# Mutating a helical minibinder against a Chloroflexota nucleotidyltransferase domain

A phenylalanine on a target helix offered an aromatic landing place in an otherwise heavily charged site, among arginines and aspartates. The target was a nucleotidyltransferase domain-containing protein from a Chloroflexota bacterium, and the binder was an 86-residue helical miniprotein.

Target sequence: MNPRRTRQVRTRKNKRVAPREIRAVVKKITQHFDPERVILFGSYAYGKPNAFSDVDLLVVLKTHERPRAKQIEIVRALSPHPFGMDILVRTPEQLEQRIRLGDPFMQEIAQRGKVLYERPRR

Starting binder: MEKIEKKLEKMLRKVVKQLPGISLKSIYSYIDMLMDILEAVDNEKEFMEDLKYYSPKAQRVLKKAYKNPEYRKELKEIKKELLELQ

The predicted pose of the binder on its target:
Amino acid sequence: MNPRRTRQVRTRKNKRVAPREIRAVVKKITQHFDPERVILFGSYAYGKPNAFSDVDLLVVLKTHERPRAKQIEIVRALSPHPFGMDILVRTPEQLEQRIRLGDPFMQEIAQRGKVLYERPRR
Amino acid sequence: MEKIEKKLEKMLRKVVKQLPGISLKSIYSYIDMLMDILEAVDNEKEFMEDLKYYSPKAQRVLKKAYKNPEYRKELKEIKKELLELQ
Repeated sequence: MNPRRTRQVRTRKNKRVAPREIRAVVKKITQHFDPERVILFGSYAYGKPNAFSDVDLLVVLKTHERPRAKQIEIVRALSPHPFGMDILVRTPEQLEQRIRLGDPFMQEIAQRGKVLYERPRR
Repeated sequence: MEKIEKKLEKMLRKVVKQLPGISLKSIYSYIDMLMDILEAVDNEKEFMEDLKYYSPKAQRVLKKAYKNPEYRKELKEIKKELLELQ
């Protein structure tokens, strides 16, 4: 694998990322990885983003791989993309465990994050 | 795990304050990213290669922390603690 081919490149100038651009990325994630949820957090969800703010996404998906390995796969599938973006991957069980243990970061995402995709219940 | 996250928060707050254009509001994202990459890599070469899967701002923060010789011993201990929790 050549990680340089999947390196994020910031190409936007003087403008925050538009909601439709974020939705397009989420659609690509859902089509290729079938996550349980994709949650927007950070400045685009509950702050004041500017032209230099990154889009922060938590991708909740079940996997037998380490979350880091899955995050790399997702970044590669989205490459190249026109804005700064950071993706965190957690399994549903990992997210639930960290919330149960009082992790303030995961609690804030769960409480204040914007759910951009949720798999239909069965 | 809370002890590890507190150690990394203290370290990364110092790093972020030294970097222009980096917000402390993202500190918890950087903590989680640093934990993930430390767990996965065994040396500086692997760290630098894997770092490229994060945003440019995250790269600046994580690189500055990892390459600071004052933090090297603590980061090695944290990696050991992370691996023991698995």

All structures and outcomes here were computed, with each effect judged by comparing predicted interfaces, and nothing was measured.

In the starting model, binder helix 2 lay across that phenylalanine, F105, and the target's L88, R90 and R98. Helix 3 met the target helix bearing Q71, I72, V75 and R76, and the following binder loop reached the target's D54 and D86. Each design was made from, and compared with, the incumbent, the best design up to that point.

## E5N

E5N ranked far lower than the start. The binder's E5, in helix 1, had formed a salt bridge with target R98 while lying near the similarly charged D103. With asparagine, the model could not place the binder reliably, suggesting that the attraction had outweighed the repulsion.

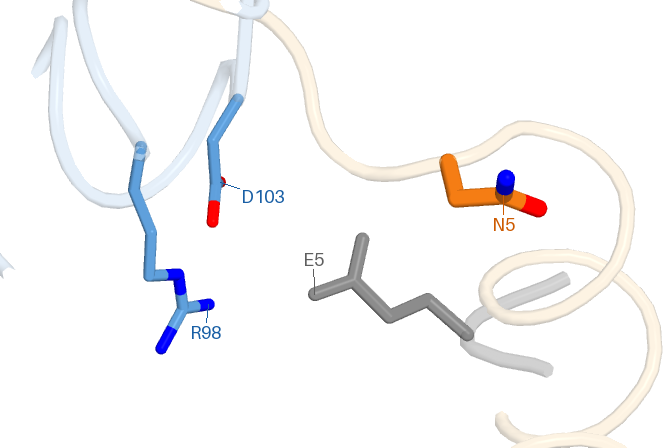
E5N laid onto the earlier pose near target R98 and D103, with the old side chain gray, the new one orange and target residues blue. Only one of the repeated predictions is pictured each time, with dashes for its possible hydrogen bonds; the text follows the consensus of the predictions, so the two can differ.

## L51E

The model judged L51E much less likely to bind and found no dependable pose. Binder L51, in helix 3, had made no lasting contact with the target, so the contacts did not explain this. A charge replacing leucine may have disturbed the binder's own packing.

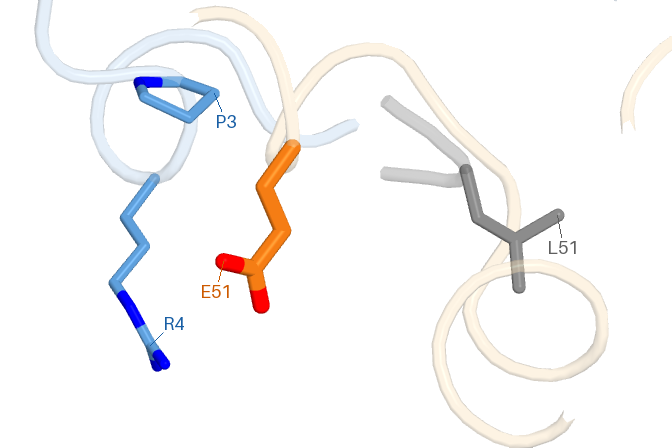
L51E laid onto the earlier pose, with target P3 and R4.

## Y54Q/K57W

Y54Q/K57W was predicted to bind far worse, and its placement became uncertain. The binder's loop residue Y54 had only grazed target R68, Q71 and D86. Its K57, in helix 4, had rested against target F52 and hydrogen-bonded to that residue's backbone. Losing the flexible lysine or the tyrosine ring could each have been responsible.

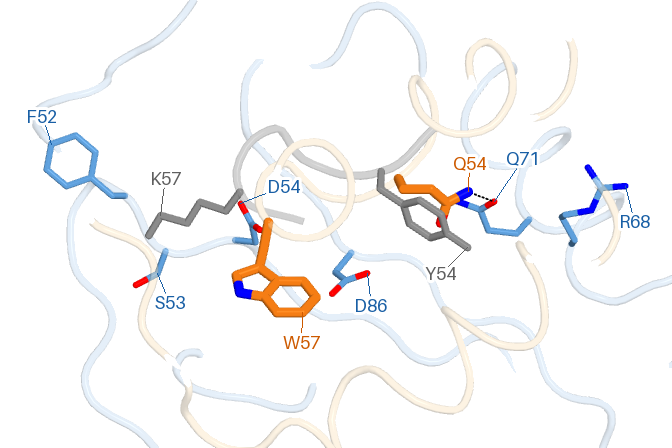
Y54Q/K57W with target F52, S53, D54, R68, Q71 and D86.

## D32Y

D32Y ranked higher and became the incumbent. In binder helix 2, D32 had touched target L88 and F105 and formed salt bridges with R90 and R98. Tyrosine gave up those bridges but nestled against L88, R90, F105 and M106, and hydrogen-bonded to R98 and D103. A ring with a polar tip appeared to suit this hydrophobic patch and its charged rim. Elsewhere, binder E39 and E46 gained salt bridges to target R68.

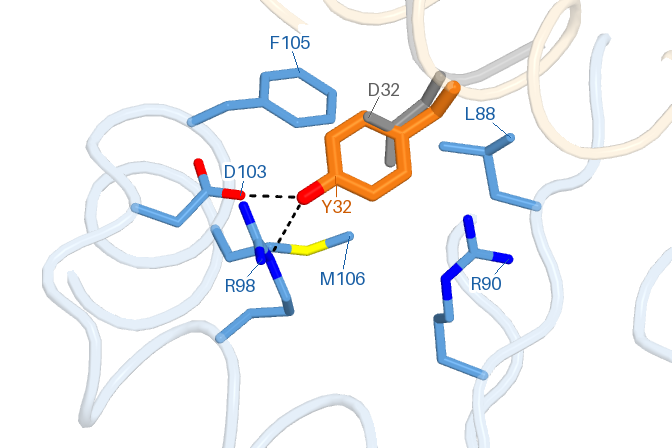
D32Y with target L88, R90, R98, D103, F105 and M106.

## E39D

E39D ranked about level with the D32Y incumbent and was not kept. The shorter acid in binder helix 2 preserved the salt bridges to target R66 and R68, though it no longer lay against R68. Charge seemed to matter more here than length.

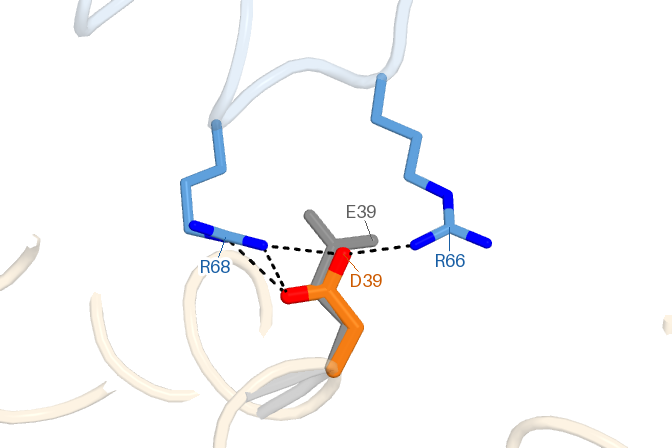
E39D with target R66 and R68.

## E46R/K57S

By the model, E46R/K57S was less likely to bind. In binder helix 3, R46 turned a salt bridge with target R68 into a meeting of positive charges. Binder S57 exchanged the lysine's contacts with target F52 for a hydrogen bond to target D54, and binder S55 newly touched target M85. Repulsion was a plausible cause, but the mutations were not separated.

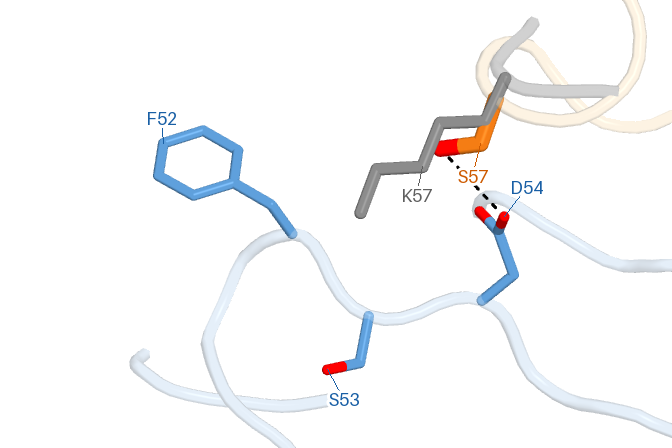
K57S with target F52, S53 and D54.

## E5D/D50N

A large drop in rank followed E5D/D50N. Binder D5 still paired with target R98. In binder helix 3, D50 had bridged to target R68 and touched I72, whereas N50 only hydrogen-bonded to and leaned on R68. Binder E39 and E46 also lost their bridges to that arginine. The weakened acidic cluster was the likelier explanation, though E5D may have contributed.

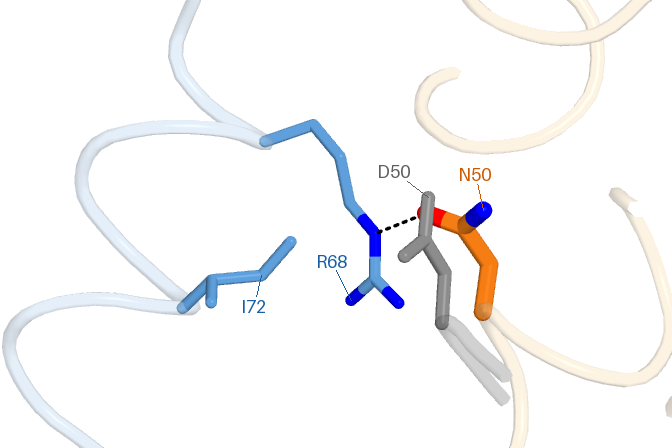
D50N with target R68 and I72.

## S29E/A58R

Predicted binding was worse for S29E/A58R. Binder S29, in helix 2, had just brushed target F41 and F105; glutamate reached both rings but brought its charge near target D56 and D86. In helix 4, binder A58 had scarcely met D86, while arginine formed salt bridges with both aspartates. Binder Y28 gained target P104, but Y32 lost target L88 and Y54 lost target Q71. The new bridges apparently could not offset the repulsion or lost packing.

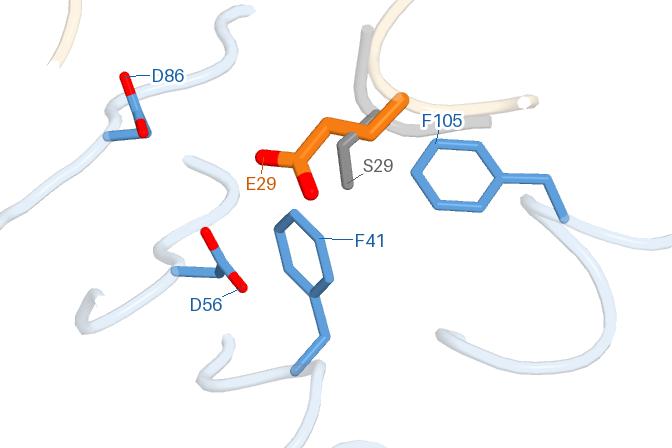
S29E with target F41, D56, D86 and F105.

## Y28E/E39A

Y28E/E39A ranked far below the incumbent. Binder Y28 had rested on target F105 and binder E39 had paired with target R66 and R68, but neither replacement held a contact. The binder shifted, and its Y54 left target Q71. Hydrophobic and ionic contacts vanished together from helix 2, so their separate costs remained unknown.

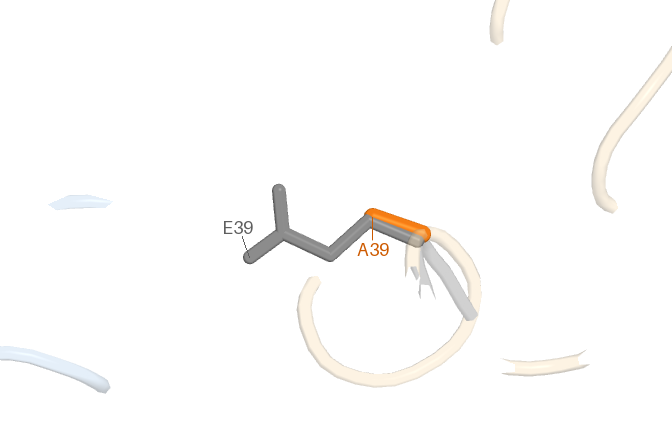
E39A, with the old binder laid onto the new pose and no target residue near enough to draw.

## Y53W

Y53W was predicted to bind worse. Binder Y53, in helix 3, had lain against target I72, V75 and R76, hydrogen-bonding to R76 and making a backbone hydrogen bond with Q71. Tryptophan kept all of this except the hydrogen bond to R76, which pointed to a role for the tyrosine hydroxyl. Added contacts of binder E39 with target R66 and binder D50 with target R68 did not compensate.

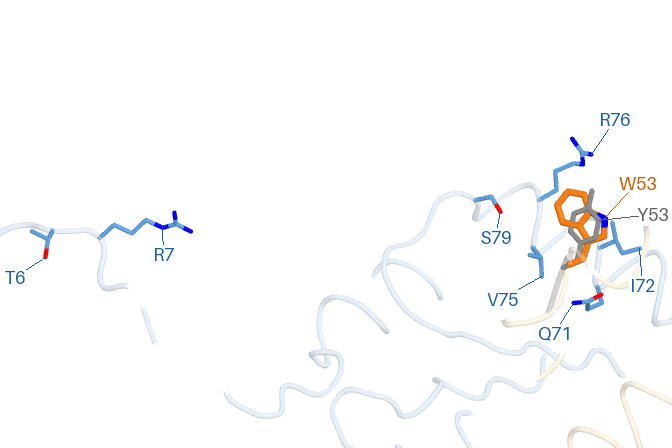
Y53W with target T6, R7, Q71, I72, V75, R76 and S79.

## S55D

With S55D, the design was far less likely to bind, according to the model, and had no trustworthy pose. The binder's loop serine had hydrogen-bonded to target D54 and D86, with a backbone bond to D86 as well. Aspartate probably failed because it replaced a hydrogen-bond donor with a negative charge beside these acids.

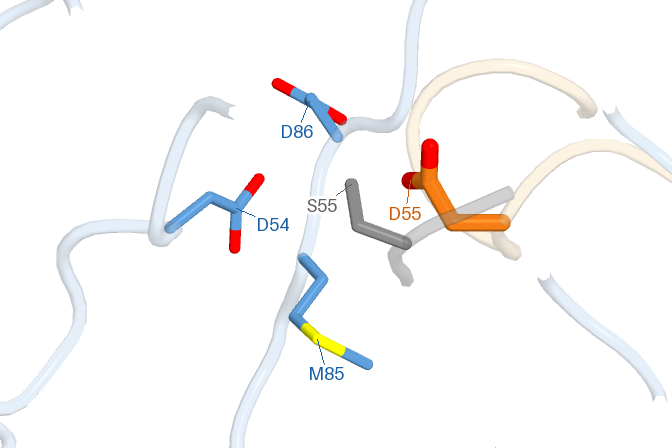
S55D with target D54, M85 and D86.

## E5D/Y32R

E5D/Y32R ranked much lower, and the model could not settle the complex. The shorter acid at binder position 5 had kept its bridge to target R98 in E5D/D50N, so suspicion fell more on Y32R, without proof. That mutation removed the ring from target L88, F105 and M106 and would have put a positive charge beside R90 and R98.

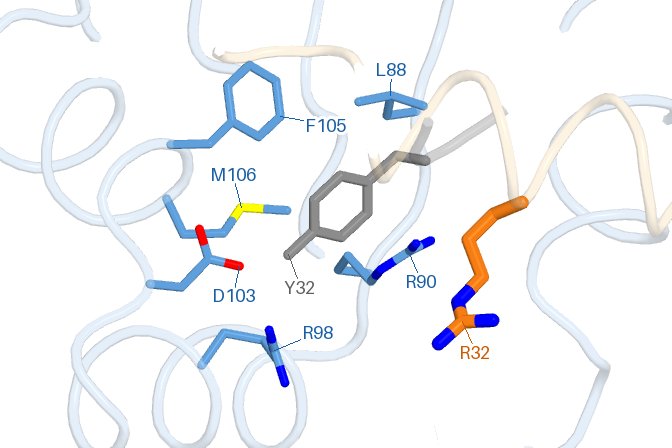
Y32R laid onto the earlier pose, with target L88, R90, R98, D103, F105 and M106.

## Y53A

Predicted binding fell steeply with Y53A. Alanine retained only the backbone hydrogen bond with target Q71, leaving I72, V75 and R76 uncovered. Binder E46 also lost its bridge to target R68, and binder E39 no longer lay against it. The larger loss than with tryptophan suggested that side-chain bulk supplied much of this position's value.

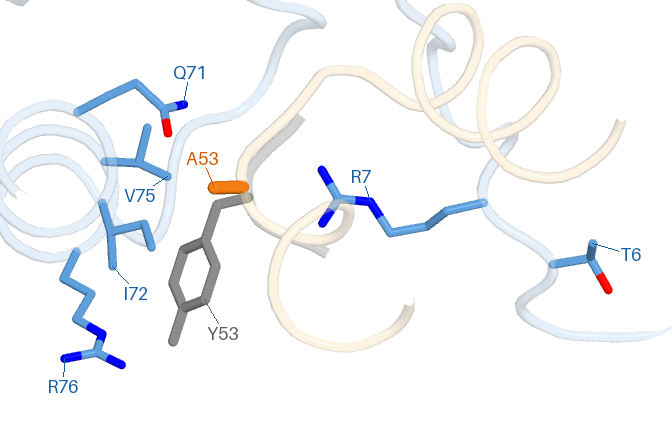
Y53A with target T6, R7, Q71, I72, V75 and R76.

## D36E/Q59W

D36E/Q59W was much less likely to bind in the model, which gave it no reliable position. Binder D36, in helix 2, had formed a salt bridge with target R90, while Q59, in helix 4, had no persistent target contact. The longer acid might have fitted poorly, or tryptophan might have disturbed the binder; the contacts could not decide between them.

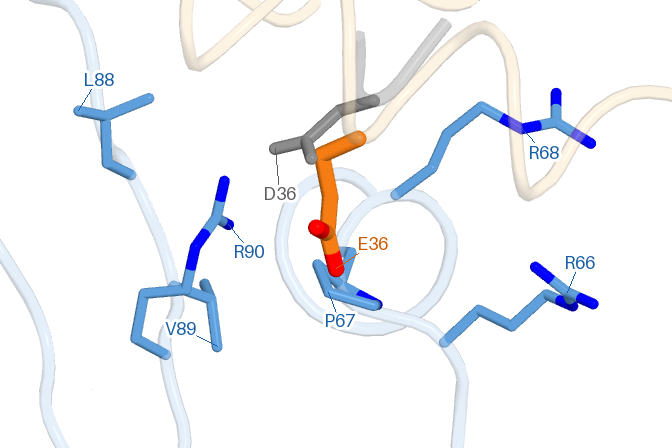
D36E laid onto the earlier pose, with target R66, P67, R68, L88, V89 and R90.

## E46Q/A58R

The incumbent ranked higher than E46Q/A58R. Neutral glutamine at binder position 46 lost the bridge to target R68. Binder R58 lay against target D86 and formed salt bridges with D54, D56 and D86. Binder S29 gained target F105, while binder Y54 again lost target Q71. Both designs containing A58R thus added salt bridges yet ranked lower, although each carried another mutation that could have been responsible.

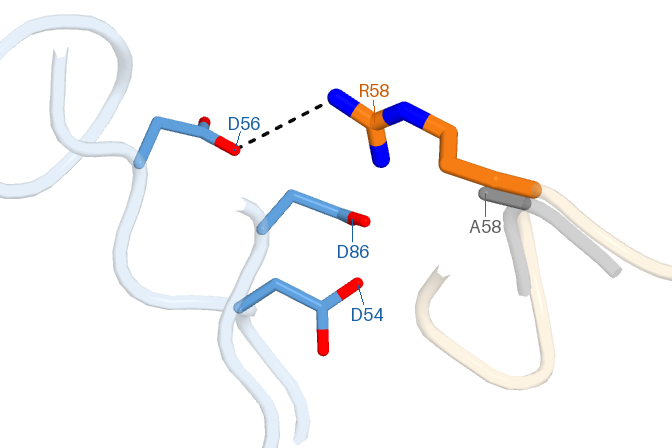
A58R with target D54, D56 and D86.

## E49K

E49K left predicted binding essentially unchanged and was not adopted. Neither side chain at this position in binder helix 3 engaged the target consistently, which probably explained why reversing the charge was tolerated. Binder E39 gained some packing against target R66, to no evident benefit.

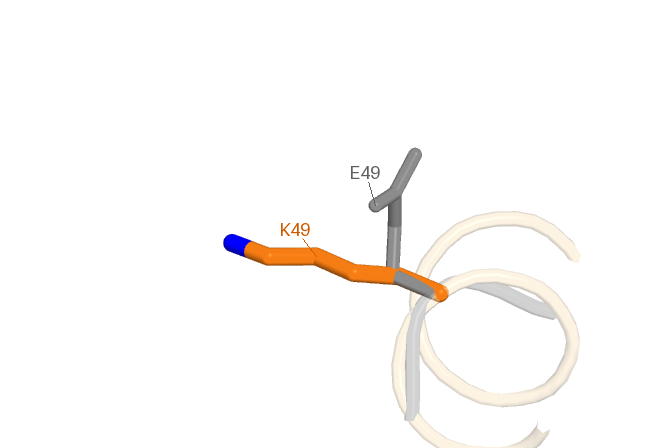
E49K, with no target residue near enough to draw.

## D50Y/L83A

D50Y/L83A was predicted to bind much worse. Binder Y50 still touched target I72 but could not bridge to R68. Binder E46 lost its bridge too, and A40 came against the arginine. As with D50N, removing this acid coincided with a wider loss of charge pairing. L83A, in binder helix 5, made no regular target contact before or after, but could have loosened the fold.

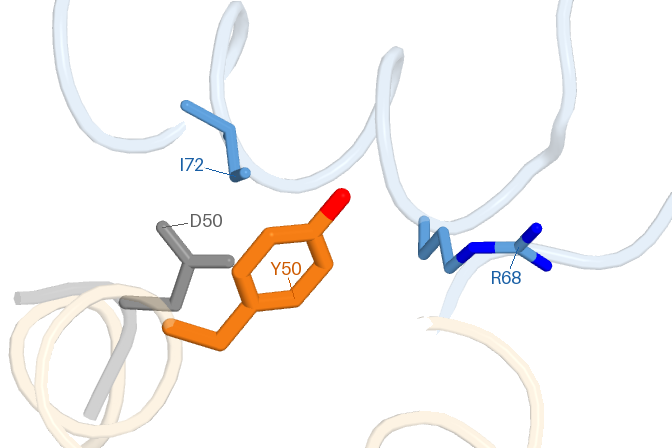
D50Y with target R68 and I72.

## Y53L

Y53L ranked lower than the incumbent. Leucine touched target Q71, I72 and V75 but lost R76 altogether, along with the backbone hydrogen bond to Q71. Binder Y54 picked up a hydrogen bond to Q71. Together with tryptophan and alanine, this suggested that hydrophobic bulk did part of the job, while tyrosine also supplied a polar partner for target R76.

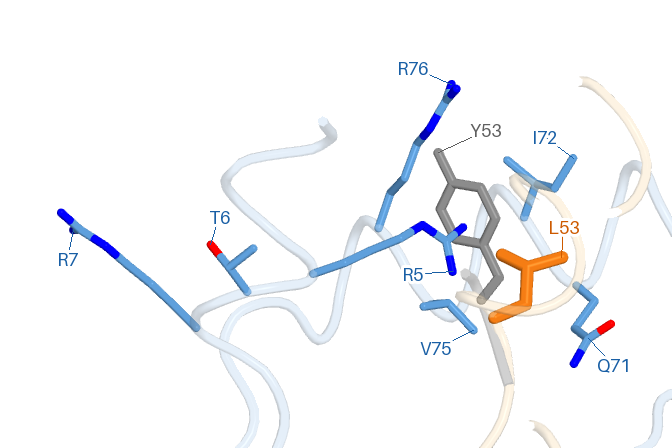
Y53L with target R5, T6, R7, Q71, I72, V75 and R76.

## Y28P/S29L

Y28P/S29L was predicted to bind better and replaced the incumbent. Binder P28 kept contact with target F105, and L29 settled against F41 and F105, which serine had only skimmed. Unlike glutamate, leucine reached those rings without bringing a charge near target D56 and D86. Binder E5 also no longer sat close to target D103. Better hydrophobic coverage was a reasonable explanation, but neither mutation was tested alone.

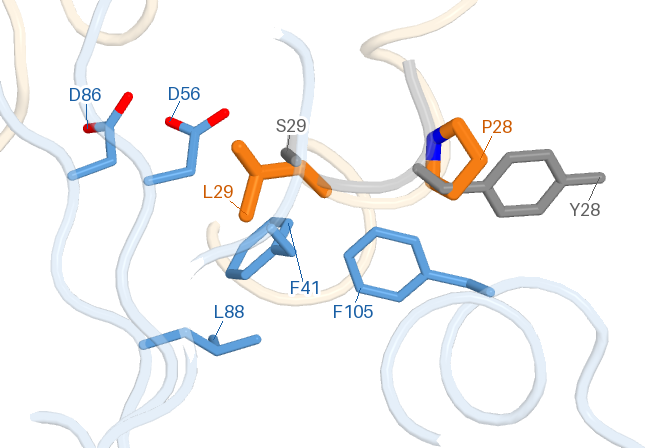
Y28P/S29L with target F41, D56, D86, L88 and F105.

## The resulting design

The best design overall carried Y28P/S29L/D32Y, all in helix 2. It ranked far higher than the start, and its interface was predicted with confidence.

Final binder: MEKIEKKLEKMLRKVVKQLPGISLKSIPLYIYMLMDILEAVDNEKEFMEDLKYYSPKAQRVLKKAYKNPEYRKELKEIKKELLELQ

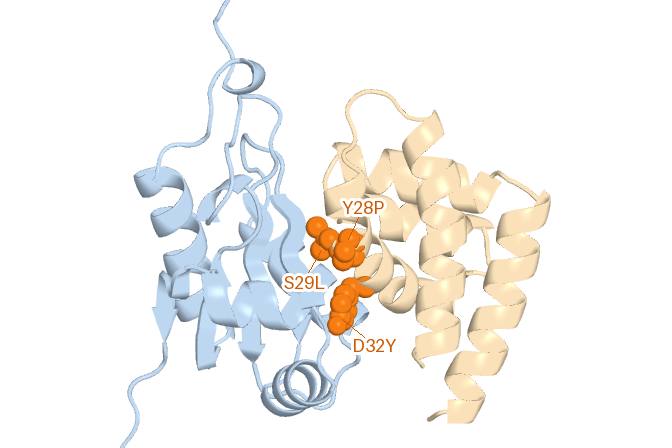
The whole final complex, with the target pale blue, the binder pale orange and side chains that differ from the start shown as orange spheres.

## What the predictions favored at this site

The predictions favored covering the target's F41, L88, F105 and M106 with uncharged side chains. Tyrosine at binder position 32 had the clearest support, combining packing with hydrogen bonds to target R98 and D103; P28 and L29 were supported as a pair. On the target's I72, V75 and R76, binder Y53 outranked every replacement tried.

Around these patches, the model preferred acids facing the target's arginines: binder E5 at R98, D36 at R90, and E39, E46 and D50 around R68. Either acid served at position 39, while the evidence for 36, 46 and 50 came only from paired mutations. The target's acidic D54 and D86 suited a small neutral donor at binder position 55, with K57 nearby at the backbone of target F52.

The changes to avoid, by these predictions, were an acid beside the target's aspartates, a positive charge beside its arginines, removal of the acids that paired with them, and loss of either key tyrosine. Binder L51 was worth preserving despite having no stable target contact, and extra salt bridges alone were no assurance of a higher rank.